Scientist: The target is a glutaredoxin family protein from Macrococcus sp. DPC7161: MILFTQPNCGLCVDAKIQLDLIKEELKSQSLEIEEINIQTNEDLLQQYMLRVPVLIYRDHIIQEGNIDFVTVLDKLKSLT
The starting nanobody, numbered sequentially rather than by an antibody scheme, is: EVQLVESGGGLVQAGGSLRLSCVASGITSRIIVWAWYRQPPGNERDWVATITDNGPNYADSVKGRFTVSRDNAKNTLYLQMNSLEPEDTATYYCWDGDRNIWGQGTLVTVSS
How does it sit?

Colleague: All structures and binding effects here are computed, not measured. The binder's CDR1 hydrogen-bonds to the target's N41 and D43 and rests against I2, F4, I36 and L44. CDR2 meets the target's E34, while CDR3 reaches D43, L44 and Y48. Binder residues Y37, W47, W95 and W102 gather around the target's R58–D59 loop. Each variant is compared with the parent, the best design so far.

Scientist: The binder's S29, in CDR1, hydrogen-bonds to the target's N41 and D43. Is S to Q at position 29 likely to make it stickier?

Colleague: No, likely less sticky. No reliable pose emerges, but glutamine may be too long for bonds that serine makes at close range.

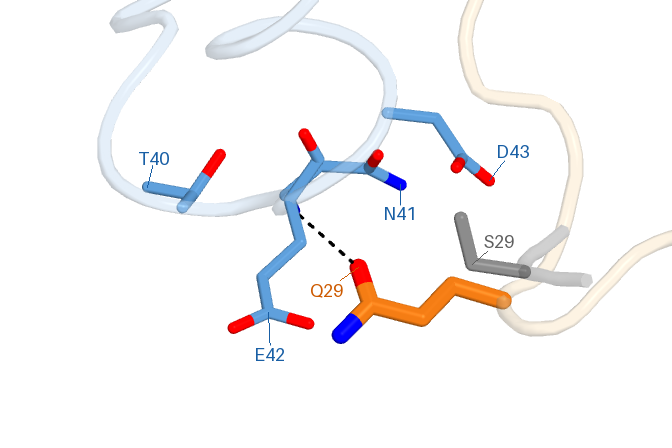
S to Q at position 29 near the target's N41 and D43, with the old side chain gray, the new one orange and target residues blue. In every panel, a dashed line is a polar contact in that particular model; a bond that most other predictions lack is treated as absent in the text.

Scientist: In CDR2, T52 touches and hydrogen-bonds to the target's E34. Before I order T to R at position 52, does it hurt binding?

Colleague: Yes, predicted binding suffers, and the pose is uncertain. Arginine complements glutamate's charge, but perhaps cannot fit where threonine does.

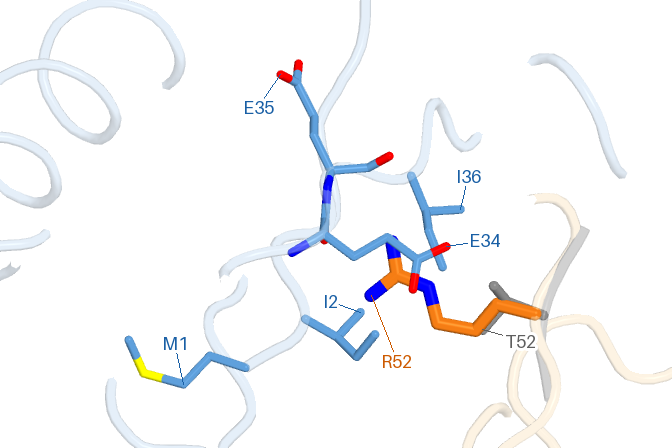
T to R at position 52, overlaid on the parent's pose near the target's E34.

Scientist: CDR1's I32 lies against the target's I36, N41 and L44. Could I to V at position 32 boost affinity?

Colleague: Yes, it likely does, and this becomes the parent. Valine keeps the same neighbors with one less carbon. It may fit more comfortably, though the contacts alone don't explain the gain.

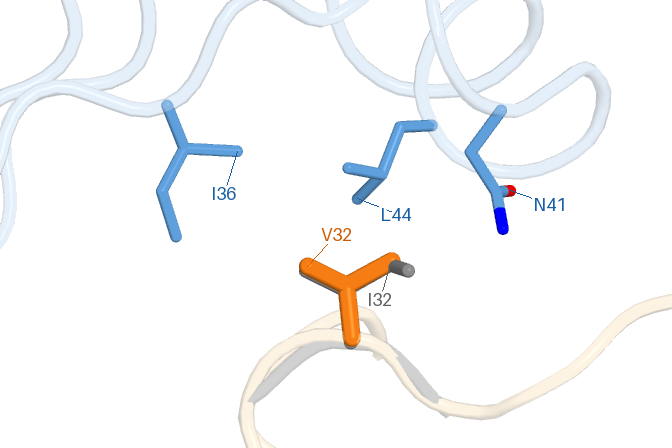
I to V at position 32 beside the target's I36, N41 and L44.

Scientist: CDR3's R99 forms a salt bridge with the target's D43. Summarize the consequence of R to K at position 99.

Colleague: Reduced binding is predicted. Lysine keeps the bridge and also presses against D43, so the loss has no obvious structural explanation.

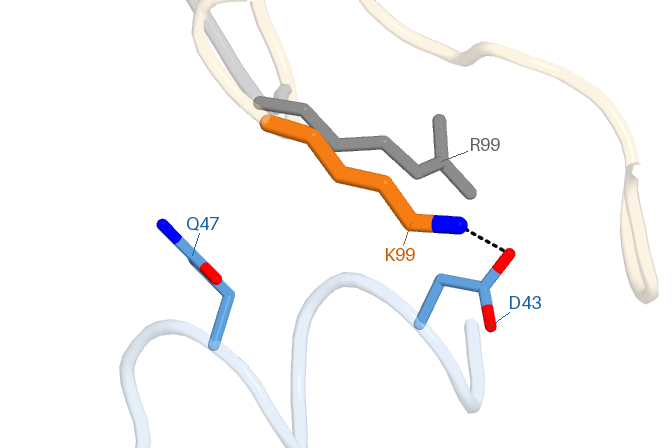
R to K at position 99 near the target's D43 and Q47.

Scientist: CDR2's N54 touches and hydrogen-bonds to the target's E34, while CDR3's G97 grazes F4, Y48 and I56. Are N to K at position 54 and G to Y at position 97 an improvement?

Colleague: No, a large predicted regression, without a dependable pose. Tyrosine may crowd a space that suits glycine, but lysine could also be responsible.

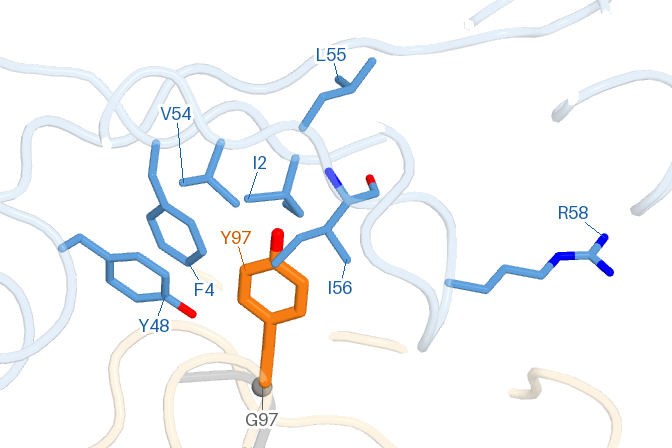
G to Y at position 97, overlaid on the parent's pose near the target's F4, Y48 and I56.

Scientist: CDR3's W95 rests on the target's R58 and D59. Is W to T at position 95 likely to make the binder stickier?

Colleague: No, likely far less sticky, and the model cannot place it confidently. Threonine presumably cannot replace the broad ring surface against that loop.

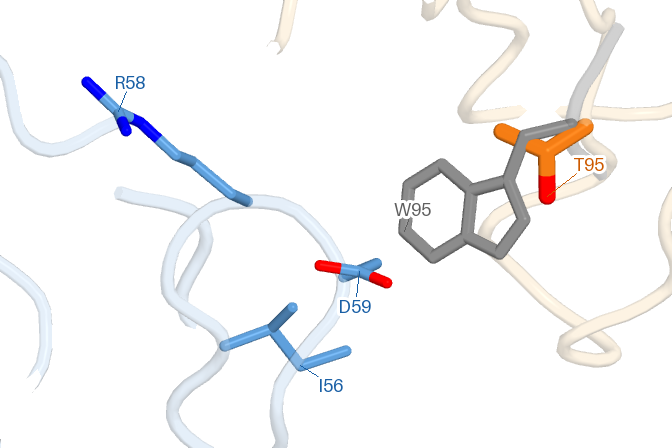
W to T at position 95, overlaid on the parent's pose near the target's R58 and D59.

Scientist: Back to G97, near the target's F4, and R99, paired with D43. Would G to R at position 97 with R to T at position 99 hurt?

Colleague: Yes, predicted binding suffers badly, with no trustworthy pose. The pair puts a bulky charge by hydrophobic residues and removes D43's salt-bridge partner; either could matter.

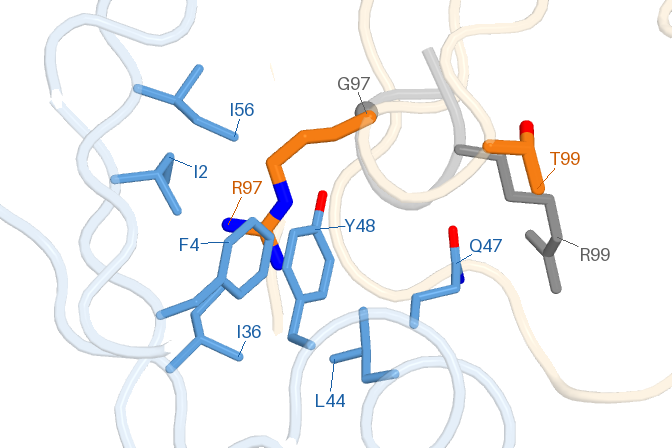
G to R at position 97 and R to T at position 99, overlaid on the parent's pose near the target's F4, Q47 and Y48.

Scientist: In CDR1, T28 hydrogen-bonds to the target's D43, and R30's backbone to N41. Could T to N at position 28 with R to L at position 30 boost affinity?

Colleague: No, it likely reduces it sharply, leaving the pose unresolved. Leucine may suit this polar patch poorly, but the edits can't be separated.

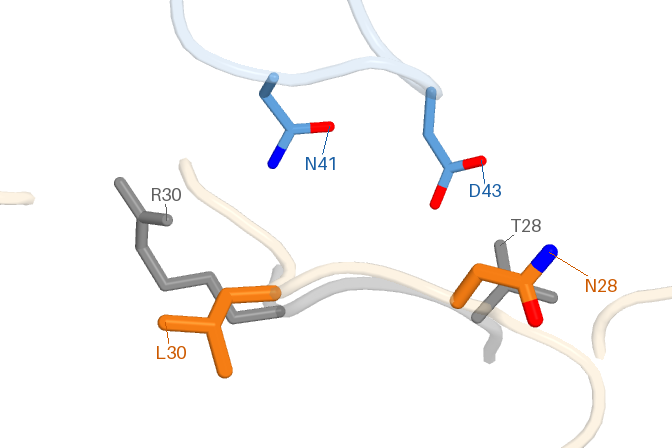
T to N at position 28 and R to L at position 30 near the target's N41 and D43.

Scientist: R99 pairs with the target's D43, and its CDR3 neighbor N100 just brushes D59. What follows from R to K at position 99 with N to M at position 100?

Colleague: Enhanced binding is predicted, so both carry forward. Lysine holds the salt bridge, and methionine settles against the target's H60. Since lysine alone fares worse on this same parent, methionine's added packing probably supplies the gain.

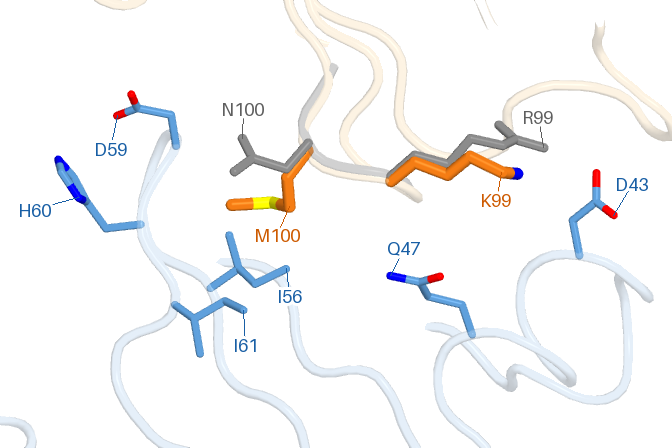
R to K at position 99 and N to M at position 100 near the target's D43, D59 and H60.

Scientist: CDR1's V33 contacts the target's I2 and F4. Is V to I at position 33 an improvement?

Colleague: No, predicted binding is about level, so valine stays. Isoleucine also reaches the target's I36, and the binder's M100 picks up I56. The patch seems to tolerate an extra carbon without rewarding it.

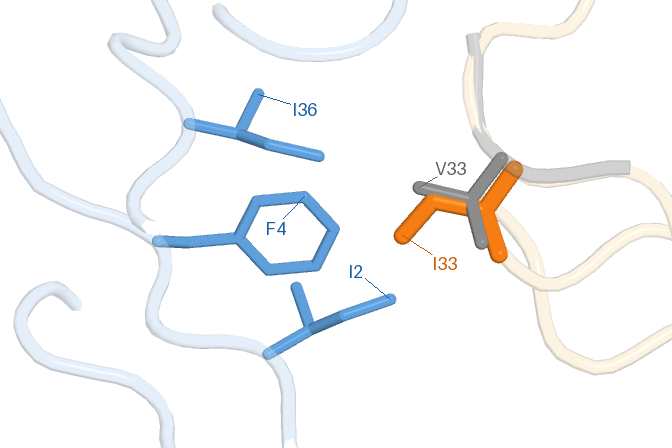
V to I at position 33 beside the target's I2, F4 and I36.

Scientist: S29 still bonds to the target's N41 and D43. Is S to R at position 29 likely to be stickier?

Colleague: No, likely much less sticky. Arginine leans on the target's E42 and D43 but loses serine's hydrogen bonds and forms no salt bridge. As with glutamine, size may be the trouble.

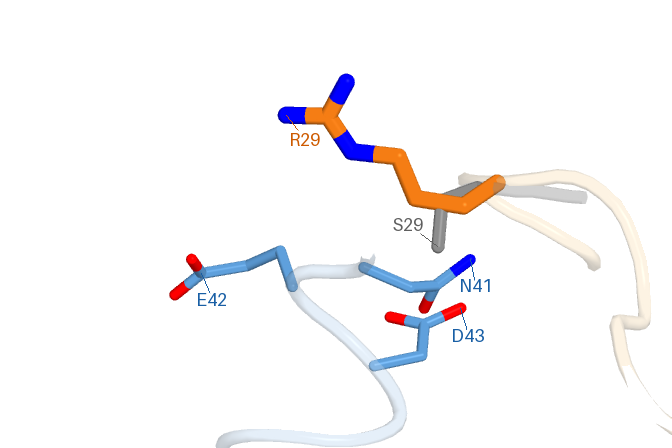
S to R at position 29 near the target's N41, E42 and D43.

Scientist: R30's backbone bonds to the target's N41, and M100 touches H60. Before I order R to S at position 30 with M to N at position 100, do they hurt?

Colleague: Yes, predicted binding drops steeply, and no pose is convincing. Restoring asparagine probably forfeits methionine's packing, though serine may contribute too.

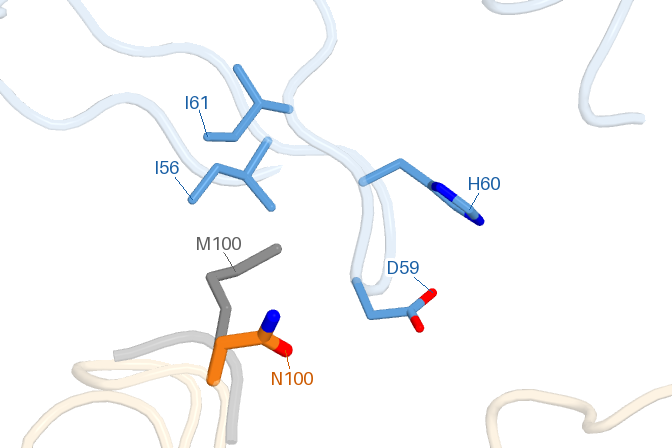
M to N at position 100 near the target's D59, H60 and I61.

Scientist: CDR3's D98 touches the target's L44 and makes a backbone hydrogen bond with Y48. Could D to G at position 98 boost affinity?

Colleague: No, it likely stays level, and the parent stands. Glycine loses L44 but keeps the Y48 bond, while the binder's S29 gains a bond to D43's backbone. The aspartate side chain appears dispensable.

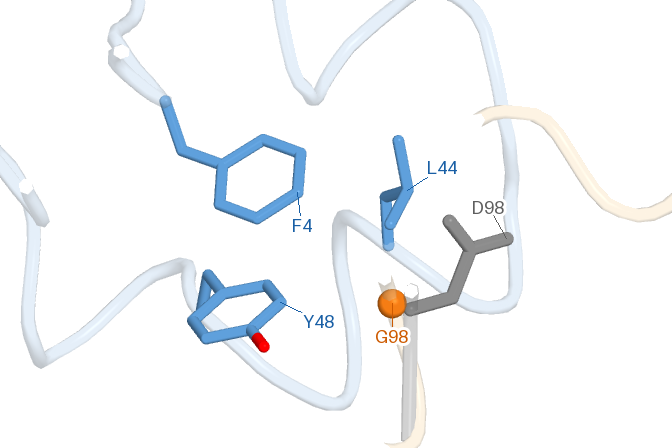
D to G at position 98 near the target's L44 and Y48.

Scientist: T28 bonds to the target's D43, and N54 touches and bonds to E34. Summarize T to N at position 28 with N to S at position 54.

Colleague: Enhanced binding is predicted, making this the parent. N28 keeps a bond to D43 and adds a backbone bond and packing; S54 retains just the E34 bond. The binder's S29 trades some hydrogen bonding, including to N41, for packing on D43, and Y37 leaves the target's R58. A closer grip on D43 may help, but neither edit is tested alone.

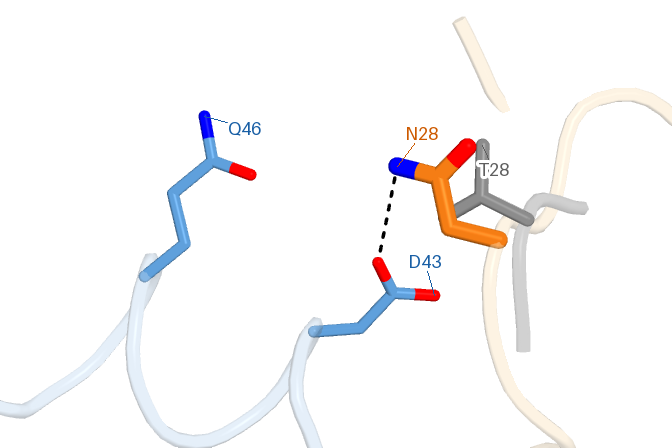
T to N at position 28 near the target's D43 and Q46.

Scientist: S29 now touches the target's D43 and makes a backbone bond there, while K99 supplies the salt bridge. Are S to H at position 29 and K to I at position 99 an improvement?

Colleague: No, a large predicted regression. Histidine lies against the target's N41, E42 and D43 without hydrogen bonding, isoleucine only skims Q47, and the binder's N28 loses D43 entirely. Together they seem to dismantle that polar network.

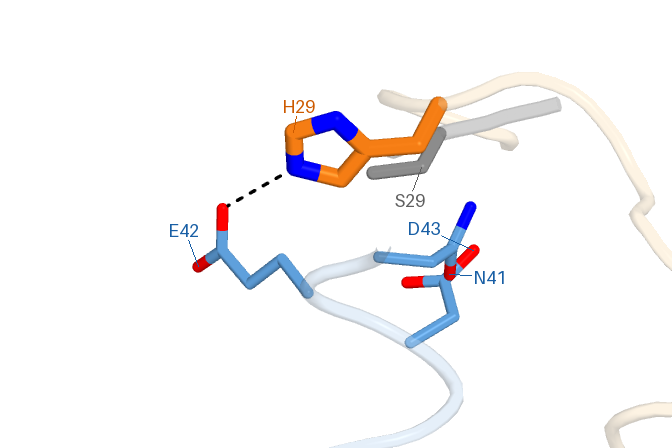
S to H at position 29 near the target's N41, E42 and D43.

Scientist: R30's backbone holds the target's N41, and V33 sits on I2 and F4. Are R to Q at position 30 and V to I at position 33 likely to be stickier?

Colleague: No, likely less sticky. Glutamine keeps the backbone bond and isoleucine adds I36. The binder's S29 regains hydrogen bonds, but it and N28 stop packing against D43, and K99's salt bridge disappears. Isoleucine is neutral on an earlier parent, which points tentatively to glutamine.

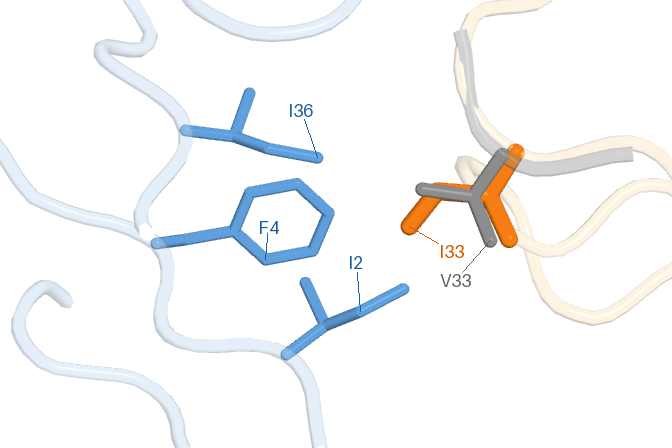
V to I at position 33 against the target's I2, F4 and I36.

Scientist: With V33 still on the target's I2 and F4, would V to E at position 33 hurt?

Colleague: Yes, predicted binding suffers greatly, with no credible pose. Burying a carboxylate against hydrophobic side chains is probably costly.

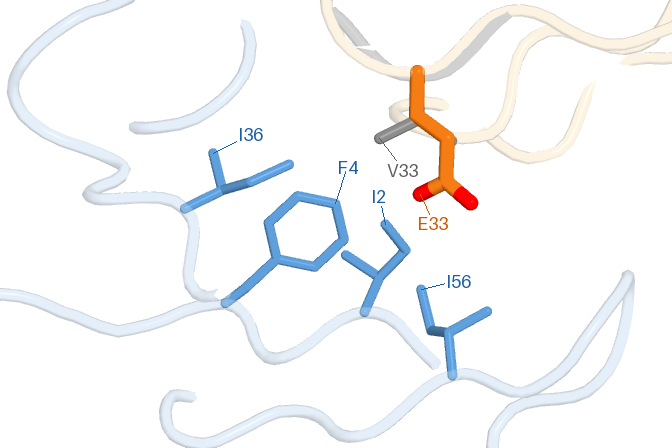
V to E at position 33, overlaid on the parent's pose near the target's I2 and F4.

Scientist: W95 covers the target's R58 and D59, and M100 now touches H60 and I61. Could W to N at position 95 with M to W at position 100 boost affinity?

Colleague: No, it likely falls sharply, and the placement is uncertain. Losing W95 could suffice, judging by the threonine variant, so tryptophan's effect at 100 remains unclear.

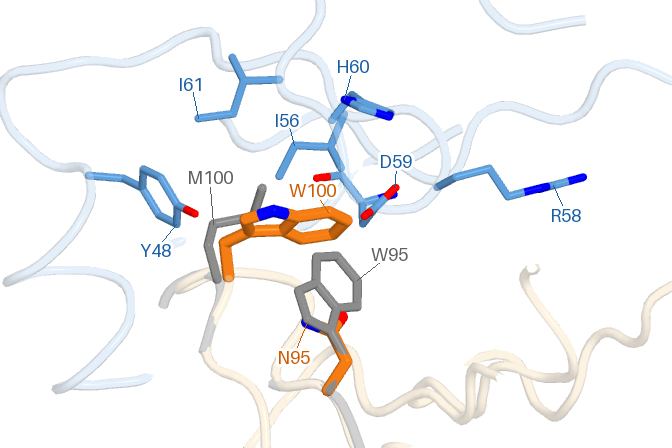
W to N at position 95 and M to W at position 100, overlaid on the parent's pose near the target's R58, D59 and H60.

Scientist: Which design comes out best?

Colleague: The one carrying N28, V32, S54, K99 and M100. Its predicted binding is far better than the start's, with moderate confidence in the interface: EVQLVESGGGLVQAGGSLRLSCVASGINSRIVVWAWYRQPPGNERDWVATITDSGPNYADSVKGRFTVSRDNAKNTLYLQMNSLEPEDTATYYCWDGDKMIWGQGTLVTVSS

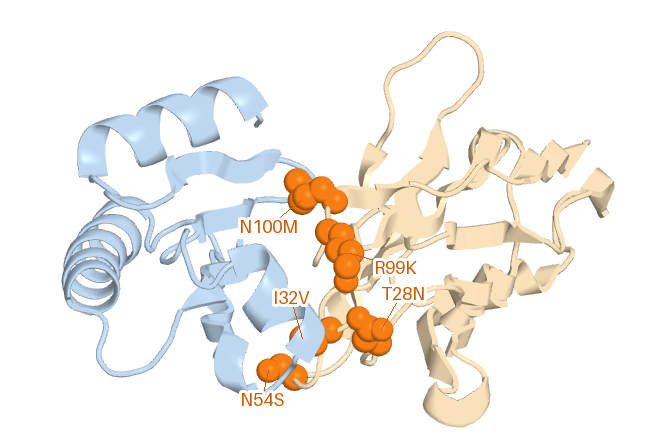
The final complex, target pale blue and binder pale orange, with side chains that differ from the start as orange spheres.

Scientist: So what does this target want?

Colleague: The predictions favor a polar network around its N41 and D43: asparagine at binder position 28, a small serine at 29, arginine retained at 30 and a positive charge at 99. Its hydrophobic I2, F4, I36 and L44 suit compact nonpolar residues, valine at 32 and valine or isoleucine at 33. Its E34 pairs with short hydrogen-bonding side chains at 52 and 54. Its R58–I61 stretch favors tryptophan at 95 and methionine at 100.

They disfavor long side chains at 29 or 52, a negative charge at 33 and shrinking 95. Bulk at 97 also looks risky, though that evidence, like the evidence for 28, 30 and 54, comes only from paired edits.